User: What is the target, and where does the binder sit on it?

Advisor: The target is a nucleoside triphosphate pyrophosphohydrolase, or possibly one domain of it. The site combines a short loop with the helical surface beside it.

User: The target sequence is: MEIKAREEAYKMAIEKWGEKSQLEMAQEEATELALAVRKHIRNNNDASFSNLIEEIADTEIMIEQIVFMHRDFCFRQMVDSQKAFKITRLLKRISNKN

The starting binder is an antibody Fv: VH: QVQLVESGGGLVKPGGSLRLSCVSSGFTFSKYGMSWVRQAPGGGLEWVANINSKGGKKYYVDSVKGRFTSSRDNTKNSLFLQLNSLRAEDTGIYYCTRLLDEESNWGQGTLVTVSS VL: DVVLTQSPLSLPVILGQPASISCRSSQSLLLSDGVNYLNWFQQRPGQSPRRLIYKGSDRDSGVPERFSGSGSGTDFTLEISRVEAEDVGIYYCMQTASVYWTFGQGTKVEIK

A model of the two together, with the target as the first chain:
């Protein structure tokens, strides 16, 4: 699905339920992702793998919606800058003997 | 109908100060970030400042950092730019602007002239 | 800083003919959401700037279809399919991929 279609859906959801409701839903999906990860570590089967896929998708949608809520002030740019910094730091830690 | 009207420009000597205002109408001002863009006489466009909808996040072009401060009063639908320690290179037309998906709004600008 | 370089800086055109303006960025303007944060503005003589294109290729509301934007990453193009007399002015690219915004130097479009 194209980004423009997803943004239109987010606009409709925020208009219908409000920003606070969507932030609360993002919190719920993050918790369900954490549970899905634990179940997959423990069970490592087709069912836990399918559930992990579903919760990753739900969480990614909610993260994208949070970014959309703040689109009028460079929020995507700030998130992307922070990710680049953290990845650079990770690569340095990997290349060090520590 | 969206309108942005700048004011507060004028003639000032180097080292002086001015306060620019931008009064908005036709939209819910408090929902949107705002920007300042300037244009030197006969020159191109230069972004000056961004301020978010609540006024707590502000970004400036390097040449004005520490000298210019943007602010807003959401109860008066007003955006401000305080210009301190003005230099000749700050001369130009200052626009306030709002840039959204599918829509952009610009004022007519206010002229700032810094000359001894 | 993200530097935008426009070419040409002066563009004489013939009414009814196509015109094309290039903008090159020192850094990619494509962010992780798959969006190019590149805009095109038009400034007619004596007027405030007007945005034509945002997100690399999307037209602002009310912008004629003869204006189109293309490109991705570091290389972008504004095209006017058939130049009209009202298209005279200066055109700027501008990036919003950073919290610090920058414009290109401008391209002056004139009728031959």
């Amino acid at each position: 699905m194209e980004i423009k279609a997803r943004e239109e859906a987010y606009k409709m959801a925020i208009e219908k339920w409000g920003e606070k409701s969507q932030l609360e839903m993002a919190q719920e999906e993050a918790t369900e992702l954490a549970l899905a990860v634990r179940k997959h570590i423990r069970n490592n089967n087709d069912a836990s793998f399918s559930n992990l896929i579903e919760e990753i998708a739900d969480t990614e949608i909610m993260i994208e919606q949070i970014v959309f809520m703040h689109r009028d002030f460079c929020f995507r740019q700030m998130v992307d800058s922070q990710k680049a910094f953290k990845i650079t730091r990770l690569l340095k830690r990997i290349s060090n003997k520590n | 109908q969206v309108q942005l009207v700048e004011s507060g420009g004028g003639l000032v000597k180097p080292g002086g100060s001015l306060r620019l205002s931008c009064v908005s109408s036709g939209f819910t001002f408090s929902k949107y970030g705002m920007s300042w863009v300037r244009q030197a006489p006969g020159g191109g466009l230069e972004w000056v400042a961004n301020i978010n909808s609540k006024g707590g996040k502000k970004y400036y072009v390097d040449s004005v950092k520490g000298r210019f401060t943007s602010s807003r009063d959401n109860t008066k639908n007003s955006l401000f730019l305080q210009l301190n320690s003005l230099r000749a290179e700050d001369t130009g037309i200052y626009y306030c602007t709002r840039l959204l998906d599918e829509e952009s709004n610009w004022g007519q600008g206010t002229l700032v002239t810094v000359s001894s | 800083d993200v530097v935008l370089t426009q070419s040409p800086l002066s563009l004489p055109v013939i009414l009814g003919q196509p015109a094309s303006i290039s903008c090159r960025s020192s850094q990619s303007l494509l962010l992780s959401d798959g969006v190019n944060y590149l805009n095109w503005f038009q400034q007619r003589p004596g007027q405030s700037p007007r945005r034509l294109i945002y997100k690399g290729s999307d037209r602002d509301s009310g912008v004629p279809e003869r204006f189109s934007g293309s490109g991705s990453g570091t290389d972008f193009t504004l095209e006017i399919s058939r130049v009209e007399a009202e298209d005279v002015g200066i055109y700027y690219c501008m990036q919003t991929a950073s919290v610090y915004w920058t414009f290109g130097q401008g391209t002056k479009v004139e009728i031959k």

How do the two meet?

Advisor: I mark heavy-chain residues H: and light-chain residues L:, leave target residues unprefixed, and number each chain sequentially. The heavy chain's CDR-H2 gathers around F73 in the target's R71–C74 loop. CDR-L1 meets helical R76, Q77 and D80, CDR-L3 reaches C74 and Q77, and CDR-L2 lies near E7. All structures and binding effects described here come from computation, not experiment.

User: What happens with H:G33Y and L:K55L? H:G33 only grazes D72, while L:K55 forms a salt bridge with E7.

Advisor: Predicted affinity falls relative to the start. The mutant has no reliable pose, so its contacts are unknown. Tyrosine may crowd the loop and leucine cannot pair with E7, but the two effects can't be separated.

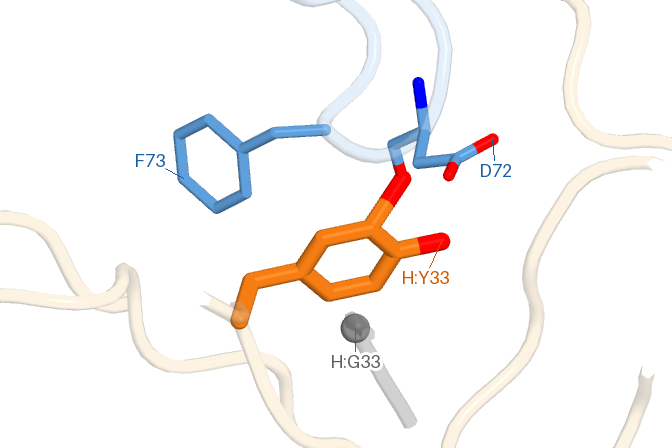
H:G33Y near D72 and F73, with the old side chain gray, the new one orange and target residues blue. Throughout, dashed lines are the polar contacts of just the one model drawn; the text counts only contacts that most of the models share.

User: And H:L100N with L:D33R? H:L100 brushes D72, and L:D33 lies against R76 in a salt bridge.

Advisor: This scores below the start, and its placement is uncertain. Putting arginine beside R76 plausibly turns attraction into repulsion, though the lost leucine could also matter.

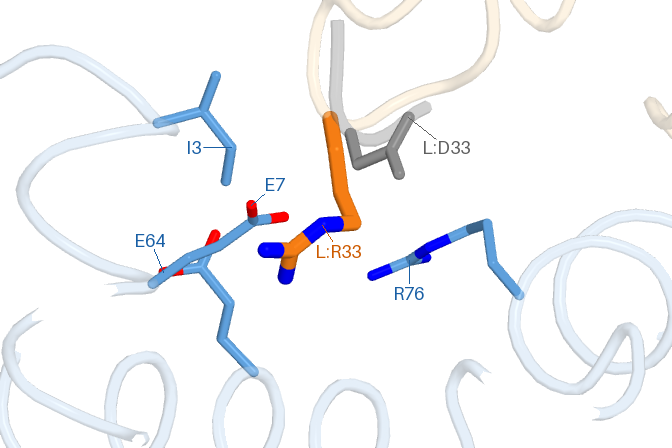
L:D33R, with the mutant laid onto the earlier design's pose, near I3, E7, E64 and R76.

User: H:K57 and H:Y59 both rest against F73. What about H:K57M with H:Y59L?

Advisor: Predicted affinity rises, making this the best design so far, and both edits carry forward. Methionine and leucine keep the F73 contact, and L:V99 gains one with M78. Nonpolar side chains probably suit the phenyl ring, although neither edit is tested alone.

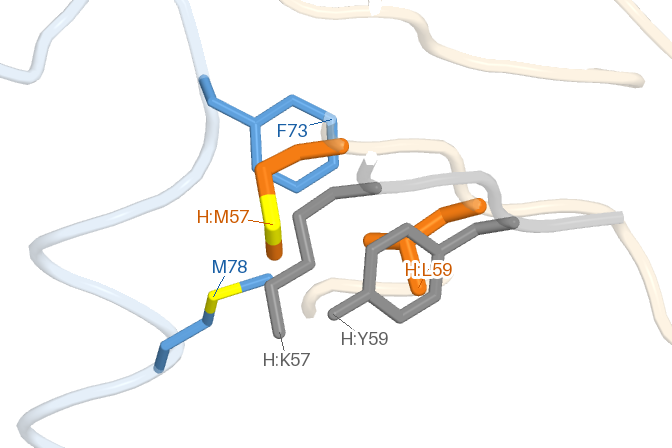
H:Y59L and H:K57M with target F73 and M78.

User: In that design, H:S53 sits against D72 and makes side-chain and backbone hydrogen bonds to it. What does H:S53G do?

Advisor: It ranks about level with the best design so far and is not kept. Glycine loses the bonds and hardly reaches D72, which suggests they contribute little on balance.

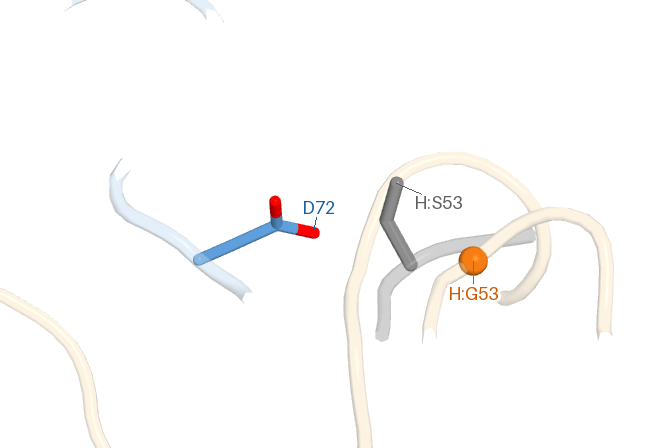
H:S53G beside D72.

User: How about H:K58W with L:L31V? H:K58 skims F73, and L:L31 lies across R76 and Q77.

Advisor: The mutant scores far below the best design so far. Tryptophan still only skims F73, while valine keeps R76 but loses Q77. L:S32 also loses its hydrogen bond to R76, and L:D33 its packing there. The shorter side chain may loosen CDR-L1's fit, though tryptophan could share the cost.

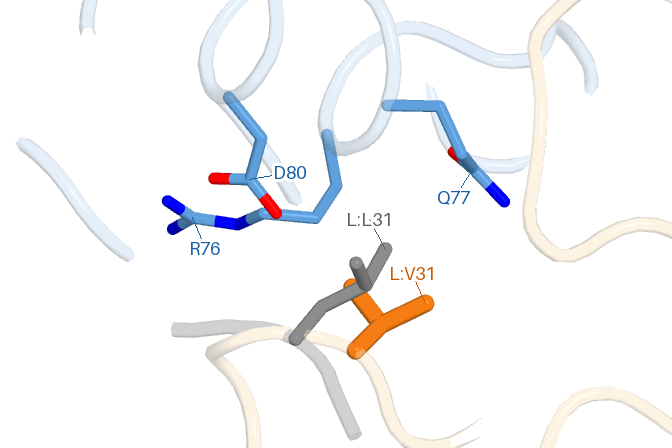
L:L31V with R76, Q77 and D80.

User: What if H:G33S, at the edge of D72, accompanies L:L31H, replacing that same leucine?

Advisor: That ranks lower. H:S33 touches D72 and F73, with a backbone hydrogen bond to D72. L:H31 leaves R76 and Q77 to contact and hydrogen-bond with D80, and L:S32 loses its bonds to R76 and D80. The new bonds apparently don't make up for the disturbed CDR-L1 network.

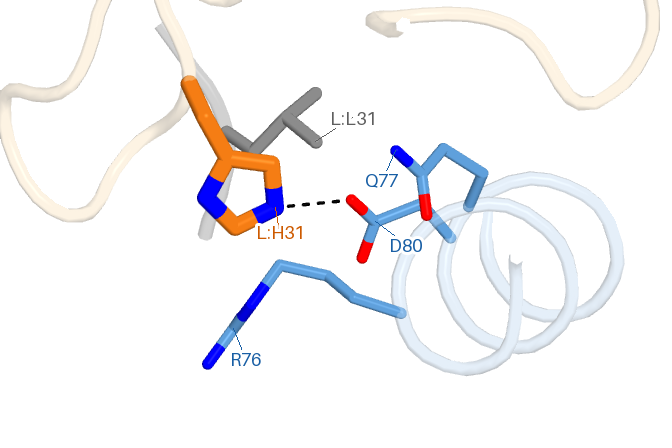
L:L31H with R76, Q77 and D80.

User: Take L:L31W with L:D58Y. The leucine covers R76 and Q77, and L:D58 has a salt bridge to K4.

Advisor: Predicted affinity falls sharply. No dependable pose emerges, so I can only suggest that tryptophan is too bulky, that the lost charge pair matters, or both.

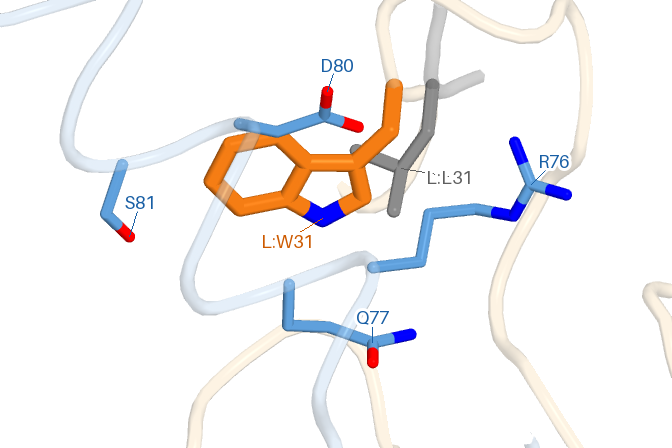
L:L31W near R76, Q77, D80 and S81.

User: L:Y37 leans on R76, and L:A97 just reaches Q77. How do L:Y37F and L:A97Y fare together?

Advisor: They rank far lower, with no trustworthy model of the complex. One edit removes a hydroxyl and the other adds a large ring where there may be little room, but there are no contacts to show which matters.

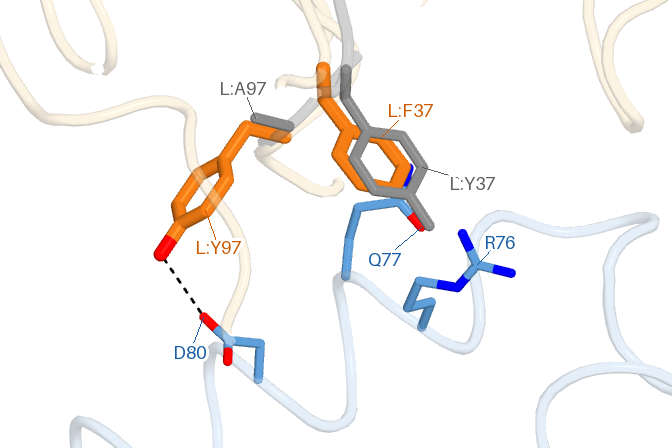
L:Y37F and L:A97Y near R76, Q77 and D80.

User: What about L:S32D with L:S98Q? L:S32 hydrogen-bonds to R76 and D80, the latter through its backbone too. L:S98 grazes Q77.

Advisor: This mutant scores below the best design so far. Aspartate forms a salt bridge with K83, but gives up serine's bonds and sits near the like charge of D80. L:L31 loses Q77, and L:Q98 stays marginal. An acid probably suits this spot less than a small hydroxyl that can both donate and accept hydrogen bonds.

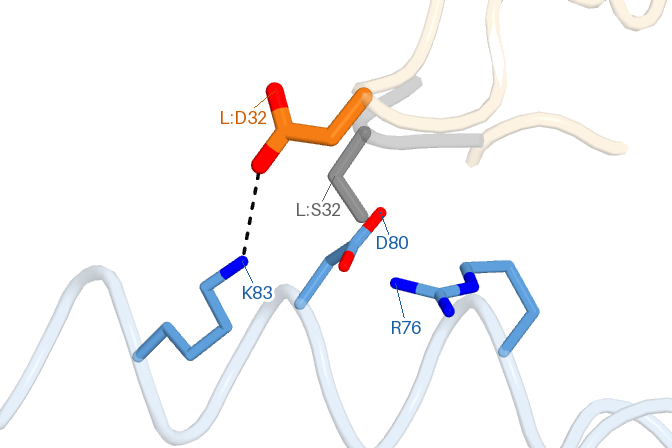
L:S32D with R76, D80 and K83.

User: And L:S32E at that same serine, combined with H:N52I, where asparagine contacts F73?

Advisor: There is a large fall in predicted affinity, and the pose is unresolved. Repulsion from D80 would fit both acidic replacements, but the branched isoleucine may contribute too.

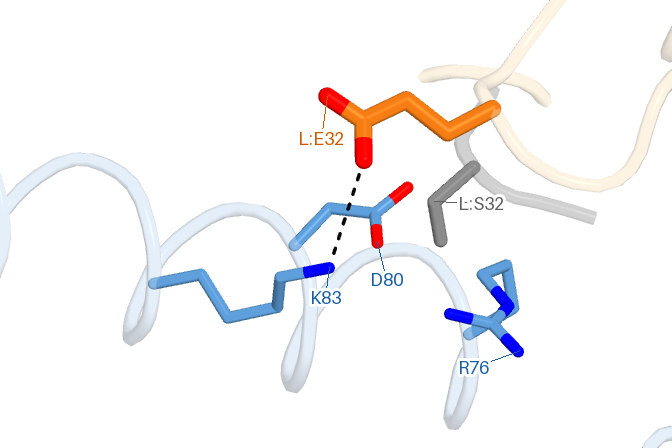
L:S32E near R76, D80 and K83.

User: In the best design so far, H:D101 lies against R71 in a salt bridge. What comes of H:D101R plus L:L31V, which shortens the leucine on R76 and Q77?

Advisor: The pair ranks lower. H:R101 touches R71 and D72 but brings two positive charges together. Valine again loses Q77, and L:D33 again stops packing against R76. Either change could explain the result.

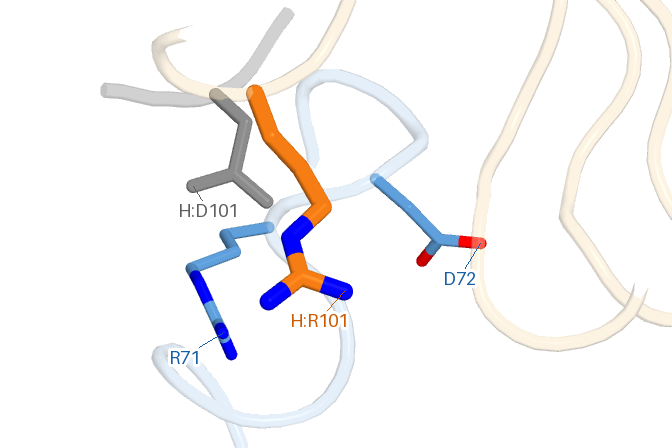
H:D101R with R71 and D72.

User: H:N50 now makes only glancing contact with F73 and C74. What does H:N50F do alone?

Advisor: Predicted affinity falls. The ring does settle against D72 and F73, so added contact is not enough. Covering the charged D72 with a nonpolar group may carry a cost, but the contacts give no clear explanation.

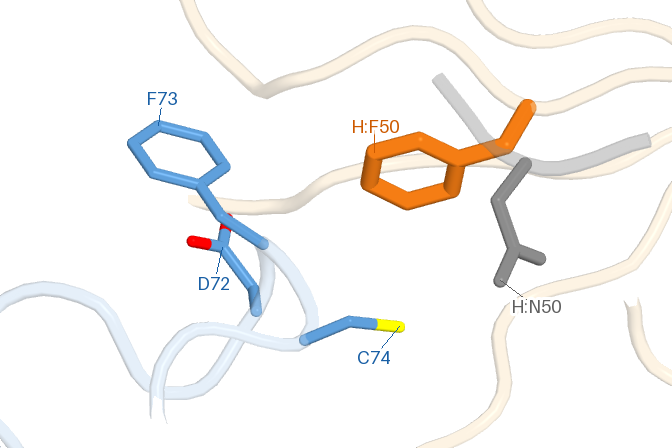
H:N50F with D72, F73 and C74.

User: What about H:D101Q, at the aspartate paired with R71?

Advisor: It scores above the best design so far and takes its place, joining H:K57M and H:Y59L. Glutamine lies against both R71 and D72, although the salt bridge to R71 is gone, as is the one between L:K55 and E7. A longer side chain may fit this stretch of loop better.

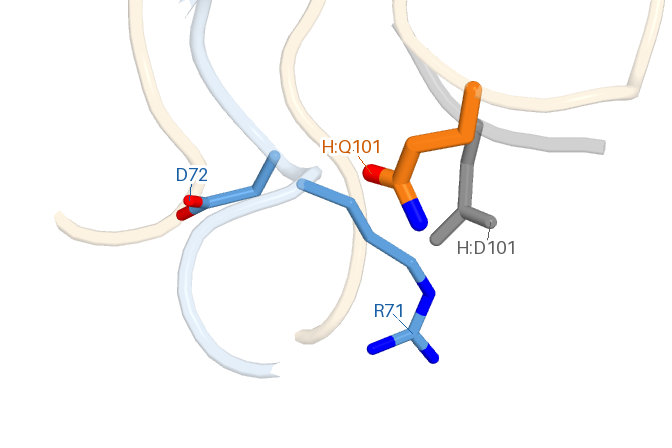
H:D101Q with R71 and D72.

User: On that background, how does H:N50R do, replacing the asparagine that skims F73 and C74?

Advisor: It ranks lower. Arginine contacts F73, and salt bridges appear from H:E102 to R71 and from L:K55 to E7. However, H:S53 loses its packing and side-chain bond with D72, and H:L100 loses F73. As with phenylalanine, a large residue here may upset the fit around the loop.

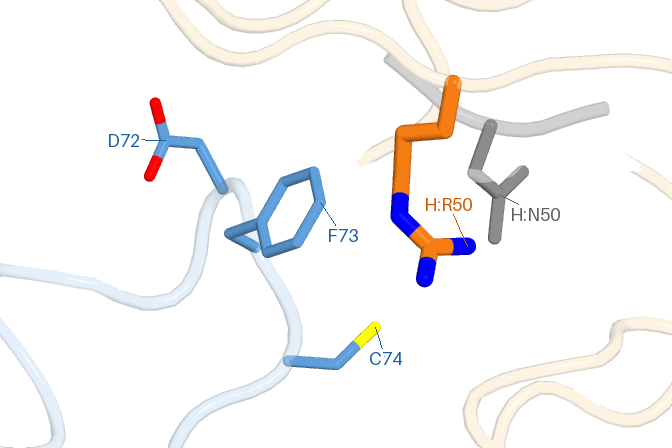
H:N50R with D72, F73 and C74.

User: And if H:N50R comes with L:A97S, at the alanine that brushes Q77?

Advisor: Predicted affinity again falls. Arginine only grazes D72, F73 and C74, and serine remains peripheral to Q77. H:K31 pairs with E15 and L:K55 with E7, but the same H:S53 and H:L100 contacts disappear. That repetition points to the arginine as the likely cause.

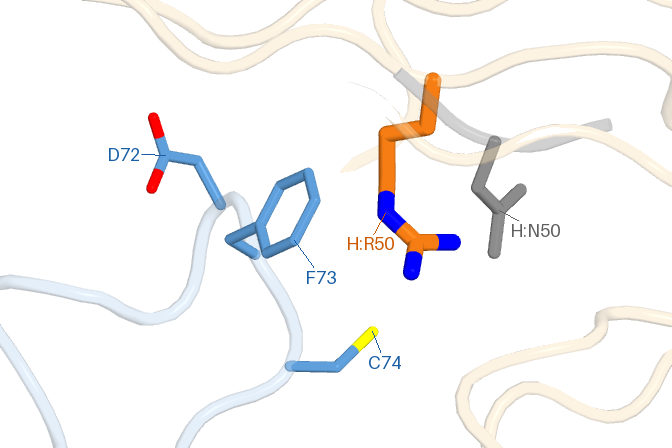
H:N50R beside D72, F73 and C74.

User: H:L99 has no consistent target contact, and L:S98 hardly meets Q77. What do H:L99Y and L:S98T give?

Advisor: Predicted affinity is about unchanged, so neither edit is kept. Tyrosine lies against D72 and F73 and hydrogen-bonds to the backbone of F73 and C74, while H:Q101 bonds to the R71 backbone. But H:L100 loses F73 and H:Q101 loses D72, so gains and losses may cancel. Threonine still only brushes Q77.

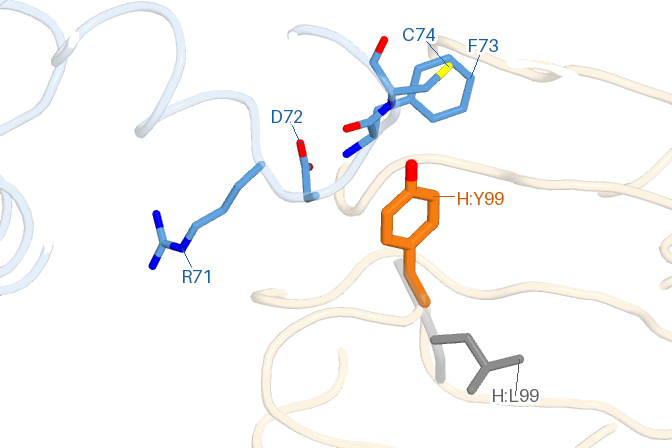
H:L99Y, with the old binder laid onto the new pose, near R71, D72, F73 and C74.

User: H:Q101 rests on R71 and D72. What happens with H:Q101E?

Advisor: The two designs score about alike, and glutamine stays. Glutamate keeps both contacts, and the bridge from L:K55 to E7 returns. This suggests that glutamine's advantage over aspartate comes more from length than from losing the negative charge.

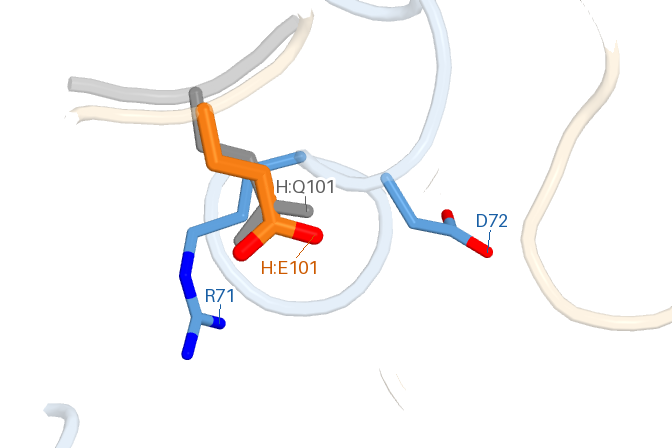
H:Q101E with R71 and D72.

User: What about L:K55G with L:S98T? The lysine now just grazes K4, and the serine grazes Q77.

Advisor: Predicted affinity rises, and both edits are kept. Glycine makes no lasting target contact, threonine stays marginal at Q77, and L:V99 loses C74. These contacts don't explain the gain. Removing a positive charge near K4 might help, but neither edit is tested alone.

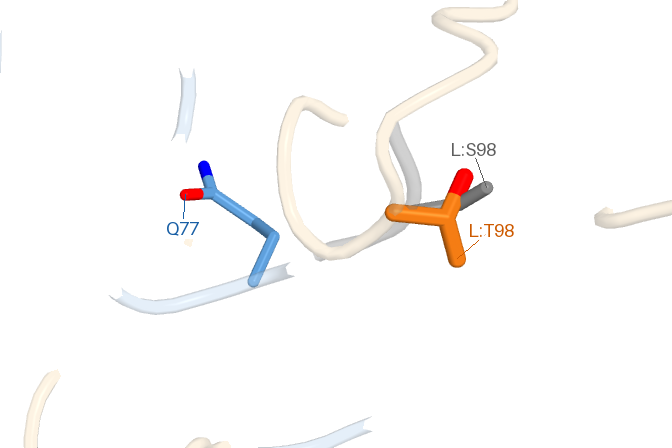
L:S98T beside Q77.

User: Which design is best overall?

Advisor: The one carrying H:K57M, H:Y59L, H:D101Q, L:K55G and L:S98T. It ranks far higher than the start, and its predicted interface is moderately confident.

Its sequences are: VH: QVQLVESGGGLVKPGGSLRLSCVSSGFTFSKYGMSWVRQAPGGGLEWVANINSKGGMKLYVDSVKGRFTSSRDNTKNSLFLQLNSLRAEDTGIYYCTRLLQEESNWGQGTLVTVSS VL: DVVLTQSPLSLPVILGQPASISCRSSQSLLLSDGVNYLNWFQQRPGQSPRRLIYGGSDRDSGVPERFSGSGSGTDFTLEISRVEAEDVGIYYCMQTATVYWTFGQGTKVEIK

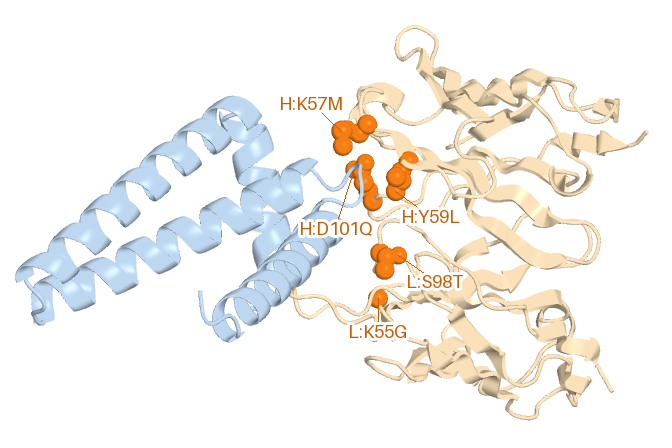
The final complex, with the target pale blue, the binder pale orange and side chains that differ from the start as orange spheres.

User: So what does this target want from a binder?

Advisor: At the target loop, the predictions favor surrounding F73 with H:N50, H:N52, H:M57 and H:L100, with methionine and leucine preferred as a pair at H:57 and H:59. H:101 does best as glutamine or glutamate, long enough to span R71 and D72. H:S53 bonds to D72 but appears dispensable.

Along the helices, they favor keeping L:L31 across R76 and Q77, the small polar L:S32 bonded to R76 and D80, and acidic L:D33 beside R76. L:D58 pairs with K4, the L:T96 backbone bonds to Q77, and L:W101 covers C74. The salt bridge to E7 seems unnecessary.

They disfavor large side chains at H:50. With less certainty, because those edits come in pairs, they also argue against replacing L:L31, putting an acid at L:32 beside D80, or facing R71 or R76 with arginine. Extra contacts do not appear to pay when they displace the existing fit.